# Recognition of the Silencing Factor RsfS by a Three-Helix Minibinder

The target is the ribosomal silencing factor RsfS from a Lentisphaerota bacterium, possibly a single domain of it. RsfS proteins bind the large ribosomal subunit and hinder its joining to the small one.

Target sequence: MKADVPGKAEELAFICAKTADDHKADNVITLKVSGLSVITDYFVLCTGNSIPHLSAISDSVIREVRAKMNVRPRVVDGTAASLWTVVDFGSVIVHVLSPAMREQYQLESLWGDAPKIETLKLLAKKSL

The binder is a 69-residue helical minibinder. It is edited stepwise, and each mutant is compared with the running best.

Starting binder sequence: MDERARRRFELAMRLYRFVFGEKPPPRSRRYLARLLYPIIRSALGRIESPEARRAAERAIRELERYLRR

The two are predicted to dock like this:
Amino acid sequence: MKADVPGKAEELAFICAKTADDHKADNVITLKVSGLSVITDYFVLCTGNSIPHLSAISDSVIREVRAKMNVRPRVVDGTAASLWTVVDFGSVIVHVLSPAMREQYQLESLWGDAPKIETLKLLAKKSL
Amino acid sequence: MDERARRRFELAMRLYRFVFGEKPPPRSRRYLARLLYPIIRSALGRIESPEARRAAERAIRELERYLRR
């Protein structure tokens, strides 16, 4: 059995994924990439369907992480207008993409062998 | 180079070409360089095709320019 106690990076990834889902992002996926990628421990990928929606997702993720963990992103790259925003918290990197960018670039395929973390189901269990 | 490493390298080169060569550039070119560079760099010495090796070398040089900024 793997250790079930989430560290700060896993908790941060949970908050990012839950916040994206709360804002109706599509296809929210969390990948544990430690050992597979040198730049982070977790990727959170999610999809918004319009520029205002993409903006709302990324802005809400930043605000919620700040409110719950007192953490700010190291870098925010791209914008909602560019259809691909990257929010880099260091140990967790969040990708907010339009459907076209999500399908065309298929970023999750770079780590197709990475464990997918079912953060939304896990967060629902912990809320009890 | 094993099959998983080769697949990852080929996907990284596909993404590099879409973002840096064929599509309007995203604002995230520095981040994309951080993402793709280690994948392509680590594969370089194991590429057997001369064409693929030259393409990877060109990608590496361009990605390094973004990482130095």

Structures and outcomes alike are computed; no effect described here has been tested at the bench.

The site on the target joins a helical stretch around Y105, S109 and L110 to a strand surface bearing F43, D77, W84, V86, I93 and H95, with I39 and W111 in nearby loops. It is greasy and aromatic, with acidic residues, D77, D88 and D113, at its margins. In the starting model, the binder's helix 1 (R4, R8, L11, R14, L15, F18, V19) lies against the target's helical stretch. Its helix 2 (Y31, L32, R34, L35) covers the strands, and S28, in the loop between, meets target D77.

## R4W

Grafting R4W onto the running best, here the starting design, is predicted to improve its grip on the target. Position 4 lies near the start of the binder's helix 1, where the arginine forms a salt bridge with target D113. The tryptophan gives up that charge pairing and lies against target G112 and D113 instead, while the binder's R8 gains contact with target W111. A plausible reason is that the large aromatic surface repays the lost salt bridge. R4W is carried forward.

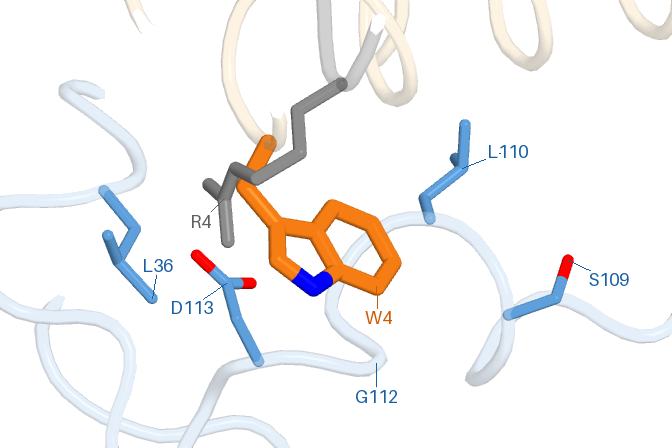
Close-up of R4W beside target residues S109, L110, G112 and D113, with the old side chain gray, the new one orange and the target's residues blue. In every panel, a dashed line is a polar contact in that particular model; a bond that most other predictions lack is treated as absent in the text.

## R34D

With R34D in place, the binder appears, in the model, to underperform the running best. Position 34 is in the binder's helix 2, and its arginine pairs with target D88 in a salt bridge. The aspartate loses that partner and keeps only marginal contact with target I39. The likely reason is charge: an acid now sits where a base had faced an acid. The running best keeps R34.

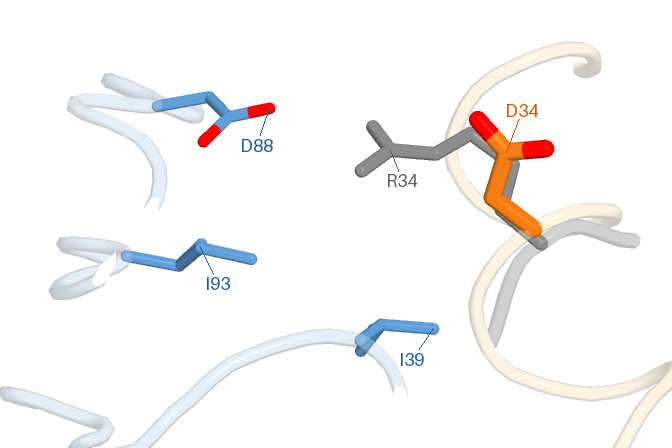
Close-up of R34D, with target residues I39, D88 and I93.

## R8E

What R8E does, basically, is reduce predicted binding, and by a wide margin. In the running best, the binder's R8, in helix 1, hydrogen-bonds to the backbone of target L110, lies along L110 and W111, and forms a salt bridge with D113. The glutamate mutant yields no reliable model of the complex, so it has no new contacts to compare. Reversing the charge opposite D113 probably contributes. R8 stays.

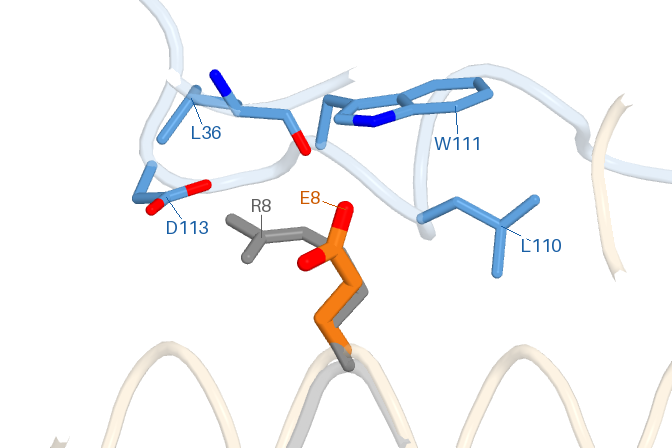
Close-up of R8E, the mutant laid onto the earlier design's pose, with target residues L110, W111 and D113.

## L15I

Computed for L15I: weaker binding to the target. L15 sits midway along the binder's helix 1, against target Y105. The isoleucine keeps that contact and even adds one with target L110, so the contacts do not explain the loss. The two side chains are equally greasy and differ only in shape, which may matter here, though the model does not show how. The leucine is retained.

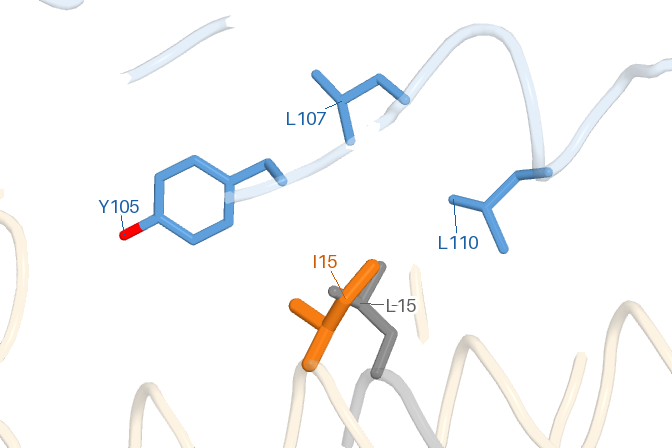
Close-up of L15I, with target residues Y105, L107 and L110.

## Y31W

Y31W: predicted binding deteriorates sharply versus the running best. The binder's Y31, in helix 2, rests against target V86 and H95 and hydrogen-bonds to H95. With tryptophan, the complex can no longer be modelled with confidence, and the fate of those contacts is unknown. Tryptophan is still aromatic, but it is bulkier and lacks tyrosine's hydroxyl; either difference could be at fault. Y31 remains in the running best.

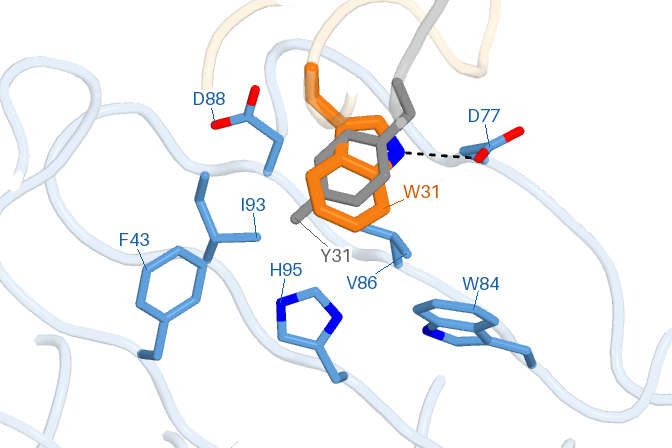
Close-up of Y31W, with target residues V86, I93 and H95 among those drawn.

## P25F

Grafting P25F onto the running best is predicted to improve its grip on the target, by a large margin. Position 25 lies in the loop between the binder's first two helices, where the proline touches target Y105. The phenylalanine reaches a different patch, made of target D77, G78, W84 and V86.

The binder also shifts on the target. Its L11 gains Q106 and its R14 gains Q104 and Y105, while R8 loses W111, F18 loses Q104 and V19 loses Y105. The gain plausibly comes from placing a large aromatic ring against W84 and V86, although the shift may share in it. P25F is carried forward.

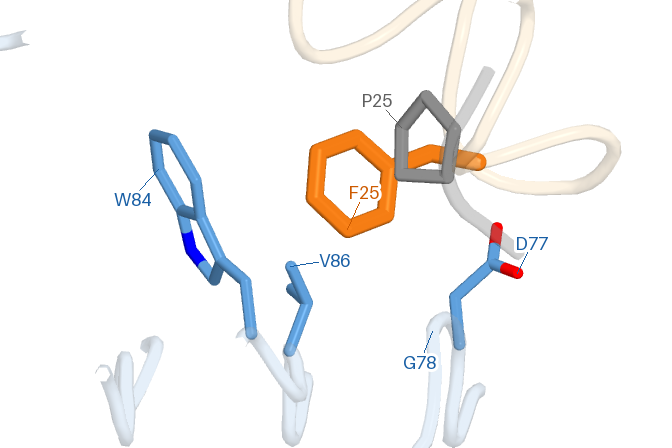
Close-up of P25F, the old binder laid onto the new pose, with target residues D77, G78, W84 and V86.

## L67A with R69Q

With L67A and R69Q in place together, the binder appears to underperform the running best by a wide margin in the predictions. Both positions are at the binder's C-terminal end, L67 in helix 3 and R69 just beyond it, and neither has a steady target contact before or after.

The pose nevertheless moves. The binder's L11 gains target S109 and L110 and its Y31 gains V86, while R14 loses Y105 and both L15 and F18 lose W84. The contacts give no direct cause, and the pair does not show which edit matters. Neither is kept.

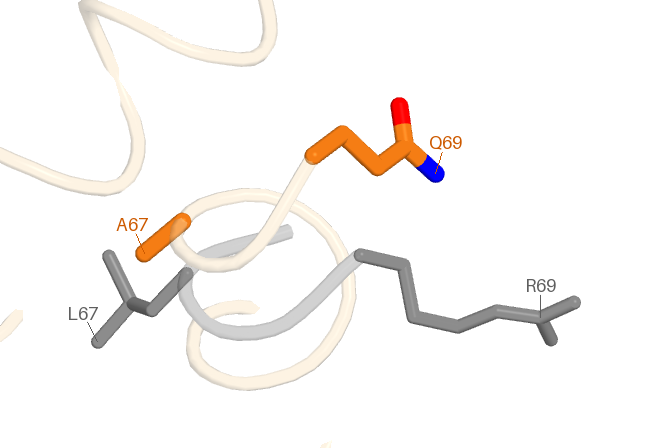
Close-up of L67A with R69Q, the old binder laid onto the new pose; no target residue is near enough to be drawn.

## F18L

What F18L does, basically, is reduce predicted binding. The binder's F18, in helix 1, lies against target W84 and Y105; the leucine keeps Y105 but loses W84. The pose shifts too: the binder's R14 loses target Q104 and Y105, and its L11 trades Q106 for S109 and L110, while V19 gains Y105. The probable reason is that leucine, smaller and not aromatic, fills less of the space between two aromatic target residues. F18 stays.

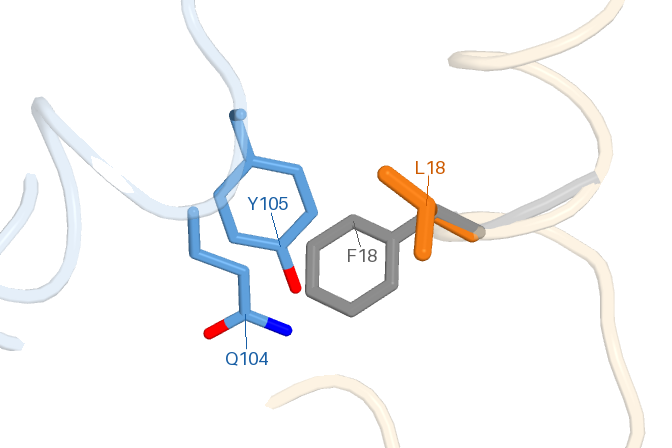
Close-up of F18L, the old binder laid onto the new pose, with target residues Q104 and Y105.

## L11M with R27E

Computed for L11M with R27E: much weaker binding to the target. The binder's L11, in helix 1, touches target Q106, and its methionine replacement moves to L110. In the loop, R27 lies against target D77, its side chain hydrogen-bonds to the backbone of V76, and its own backbone hydrogen-bonds to D77. The glutamate retains little beyond a slight contact with D77.

The pose shifts, costing the binder's R14 its contacts with target Q104 and Y105 and its L15 the contact with W84. An acid placed beside D77 is a likely contributor, but the edits came together and their shares cannot be separated. Neither is kept.

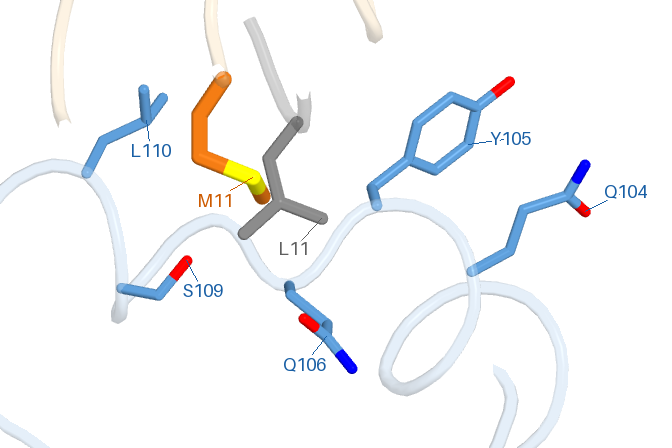
Close-up of L11M, from the mutant that also carries R27E, with target residues Q104, Y105, Q106, S109 and L110.

## R69Q

R69Q: predicted binding holds steady versus the running best. This is the binder's last residue, and it has no steady contact with the target as arginine or as glutamine. Losing a positive charge this far from the interface would be expected to matter little. On its own, the edit does not reproduce the earlier double mutant's large loss. The running best keeps R69.

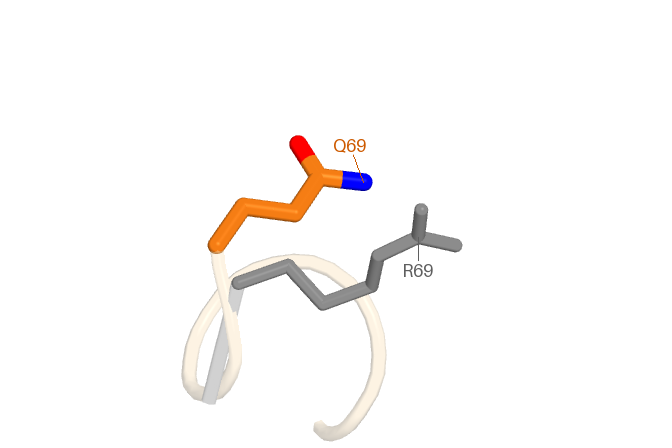
Close-up of R69Q; no target residue is near enough to be drawn.

## L32F with R69Q

Grafting L32F and R69Q together onto the running best is predicted to improve its grip on the target. Position 32 is in the binder's helix 2, and its leucine has no steady contact in the running best. The phenylalanine lies against target V86 and H95, and the neighbouring R34 gains a hydrogen bond to the backbone of target V38. Q69 still touches nothing.

Because R69Q alone leaves the prediction unchanged on this same background, the gain most likely belongs to L32F, whose larger aromatic side chain reaches a surface the leucine does not. Both edits are carried forward.

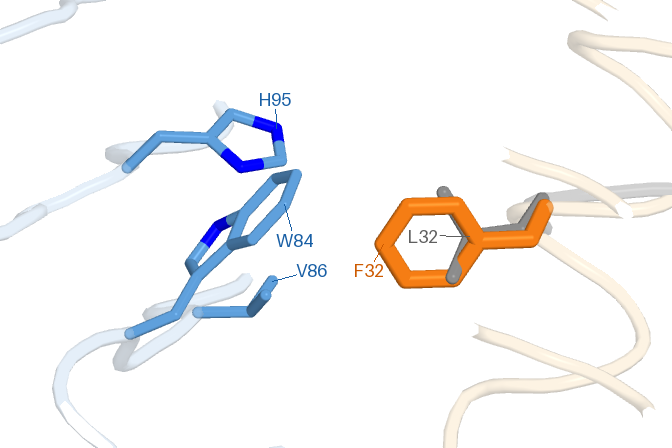
Close-up of L32F, from the mutant that also carries R69Q, with target residues W84, V86 and H95.

## L67A

With L67A in place, the binder appears to match the running best in the predictions. The residue, in the binder's helix 3, has no steady target contact in either form; the one change is that the binder's R27 now touches target V75. The running best already carries Q69, so this mutant holds the same pair that scored poorly before, now alongside F32. The contacts do not explain the difference. L67 is retained.

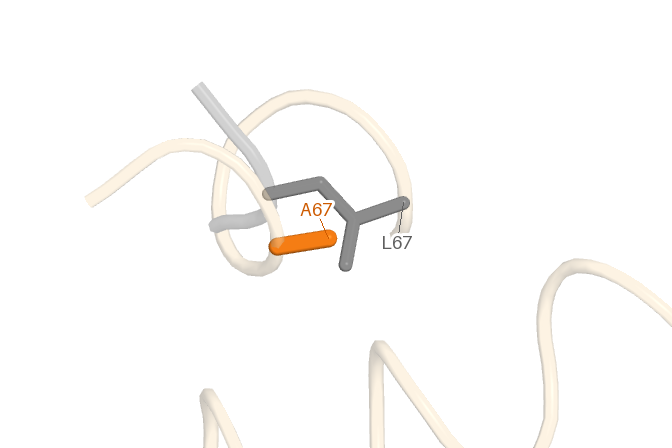
Close-up of L67A; no target residue is near enough to be drawn.

## K23H

What K23H does, basically, is leave predicted binding as it was. K23 belongs to the loop after the binder's helix 1, and neither the lysine nor the histidine makes a steady contact with the target. With no partner there, a change of side chain has little to act on. K23 stays.

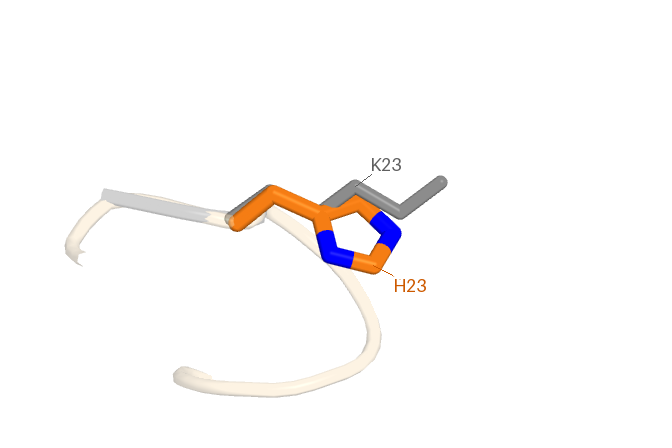
Close-up of K23H; no target residue is near enough to be drawn.

## S49D

Computed for S49D: unaltered binding to the target. S49 is in the loop between the binder's second and third helices, clear of the target before and after the edit. The added negative charge meets no target residue, which fits the flat result. The serine is kept.

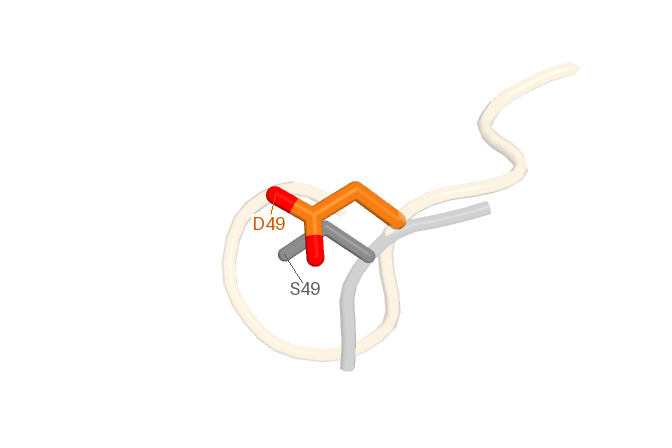
Close-up of S49D; no target residue is near enough to be drawn.

## F25A

F25A: predicted binding deteriorates by a wide margin versus the running best. The binder's F25 covers target D77, G78, W84 and V86, and the alanine touches none of them. Losses spread to neighbours: the binder's R7 loses its hydrogen bond to target Q106, and R27 (through its backbone) and S28 lose theirs to D77. A new contact between the binder's L35 and target F43 does not compensate. Alanine is probably too small to hold this patch. F25 stays.

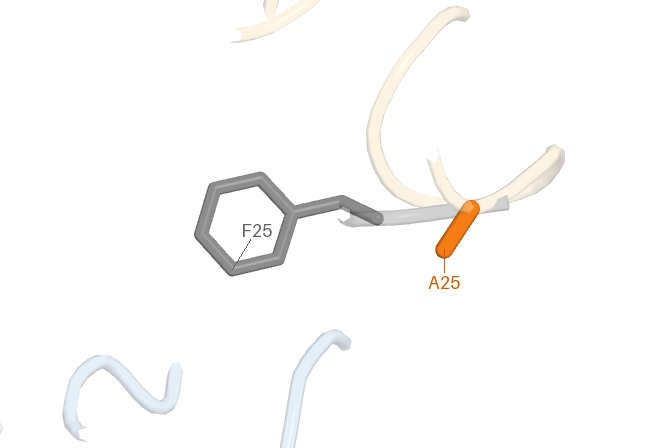
Close-up of F25A, the old binder laid onto the new pose; no target residue is near enough to be drawn.

## R27K

Grafting R27K onto the running best is predicted to leave its grip on the target unchanged. The lysine's side chain keeps the hydrogen bond to the backbone of target V76, and the residue's own backbone keeps the one to D77. It also lies against target V75 and D77. Both residues are long and positively charged, which probably explains why they are interchangeable here. The running best keeps R27.

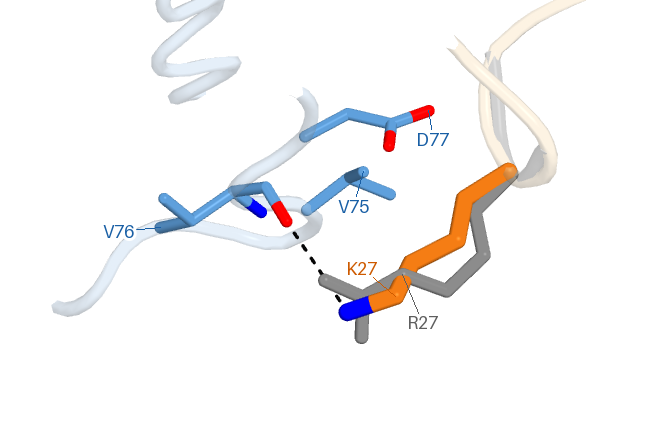
Close-up of R27K, with target residues V75, V76 and D77.

## F25G

With F25G in place, the binder appears to underperform the running best by a wide margin in the predictions. Glycine, with no side chain to offer, abandons target D77, G78, W84 and V86. The binder's R7 loses its hydrogen bond to target Q106, and R27 loses both of its own, to V76 and D77. New contacts from the binder's L11, Y31 and L35 do not make up for this. F25 stays.

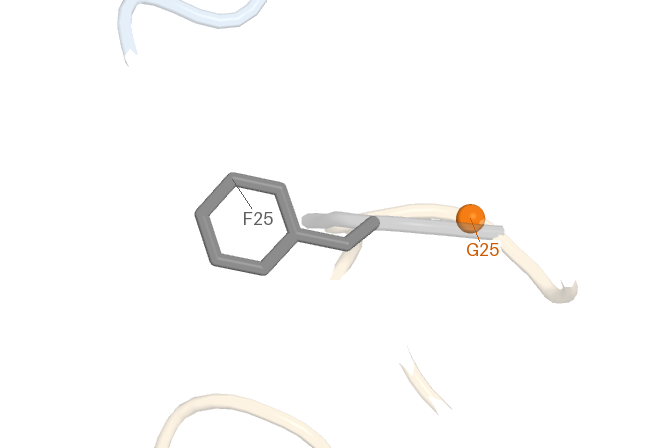
Close-up of F25G, the old binder laid onto the new pose; no target residue is near enough to be drawn.

## The best design

The overall best is the starting design with R4W, P25F, L32F and R69Q, and it is predicted to bind far better than the start.

Final binder sequence: MDEWARRRFELAMRLYRFVFGEKPFPRSRRYFARLLYPIIRSALGRIESPEARRAAERAIRELERYLRQ

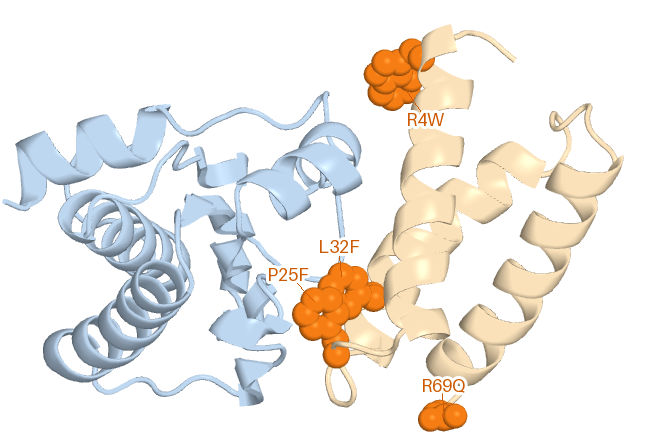
The whole final complex, target pale blue and binder pale orange, with the side chains that differ from the start as orange spheres.

## What this target wants from a binder

The predictions favor an aromatic side chain at the loop between helices 1 and 2, set against target D77, G78, W84 and V86. At binder position 25, phenylalanine far outperforms proline, alanine and glycine. Aromatics are also favored at position 18, against target W84, M101 and Y105, and at position 32, against V86 and H95. Position 31 favors tyrosine, which hydrogen-bonds to H95; aromatic character alone is not enough, since tryptophan fares far worse. Position 15 favors leucine over isoleucine, for reasons the contacts leave open.

Around this greasy core, the predictions favor positive charge. R8 and R34 both lose out to acids, and arginine and lysine serve equally well at position 27. Glutamate there was tried only alongside L11M, so its cost is likely but unproven. Position 4 is the exception, where tryptophan beats a salt-bridged arginine, although it shows no steady contact in the final model.

What to avoid, then, is acid facing the target's acidic margins and small residues at position 25. Positions 23, 49 and 69 tolerate the single changes tried, and so does 67 in the final background, though the earlier loss with L67A and R69Q together remains unexplained.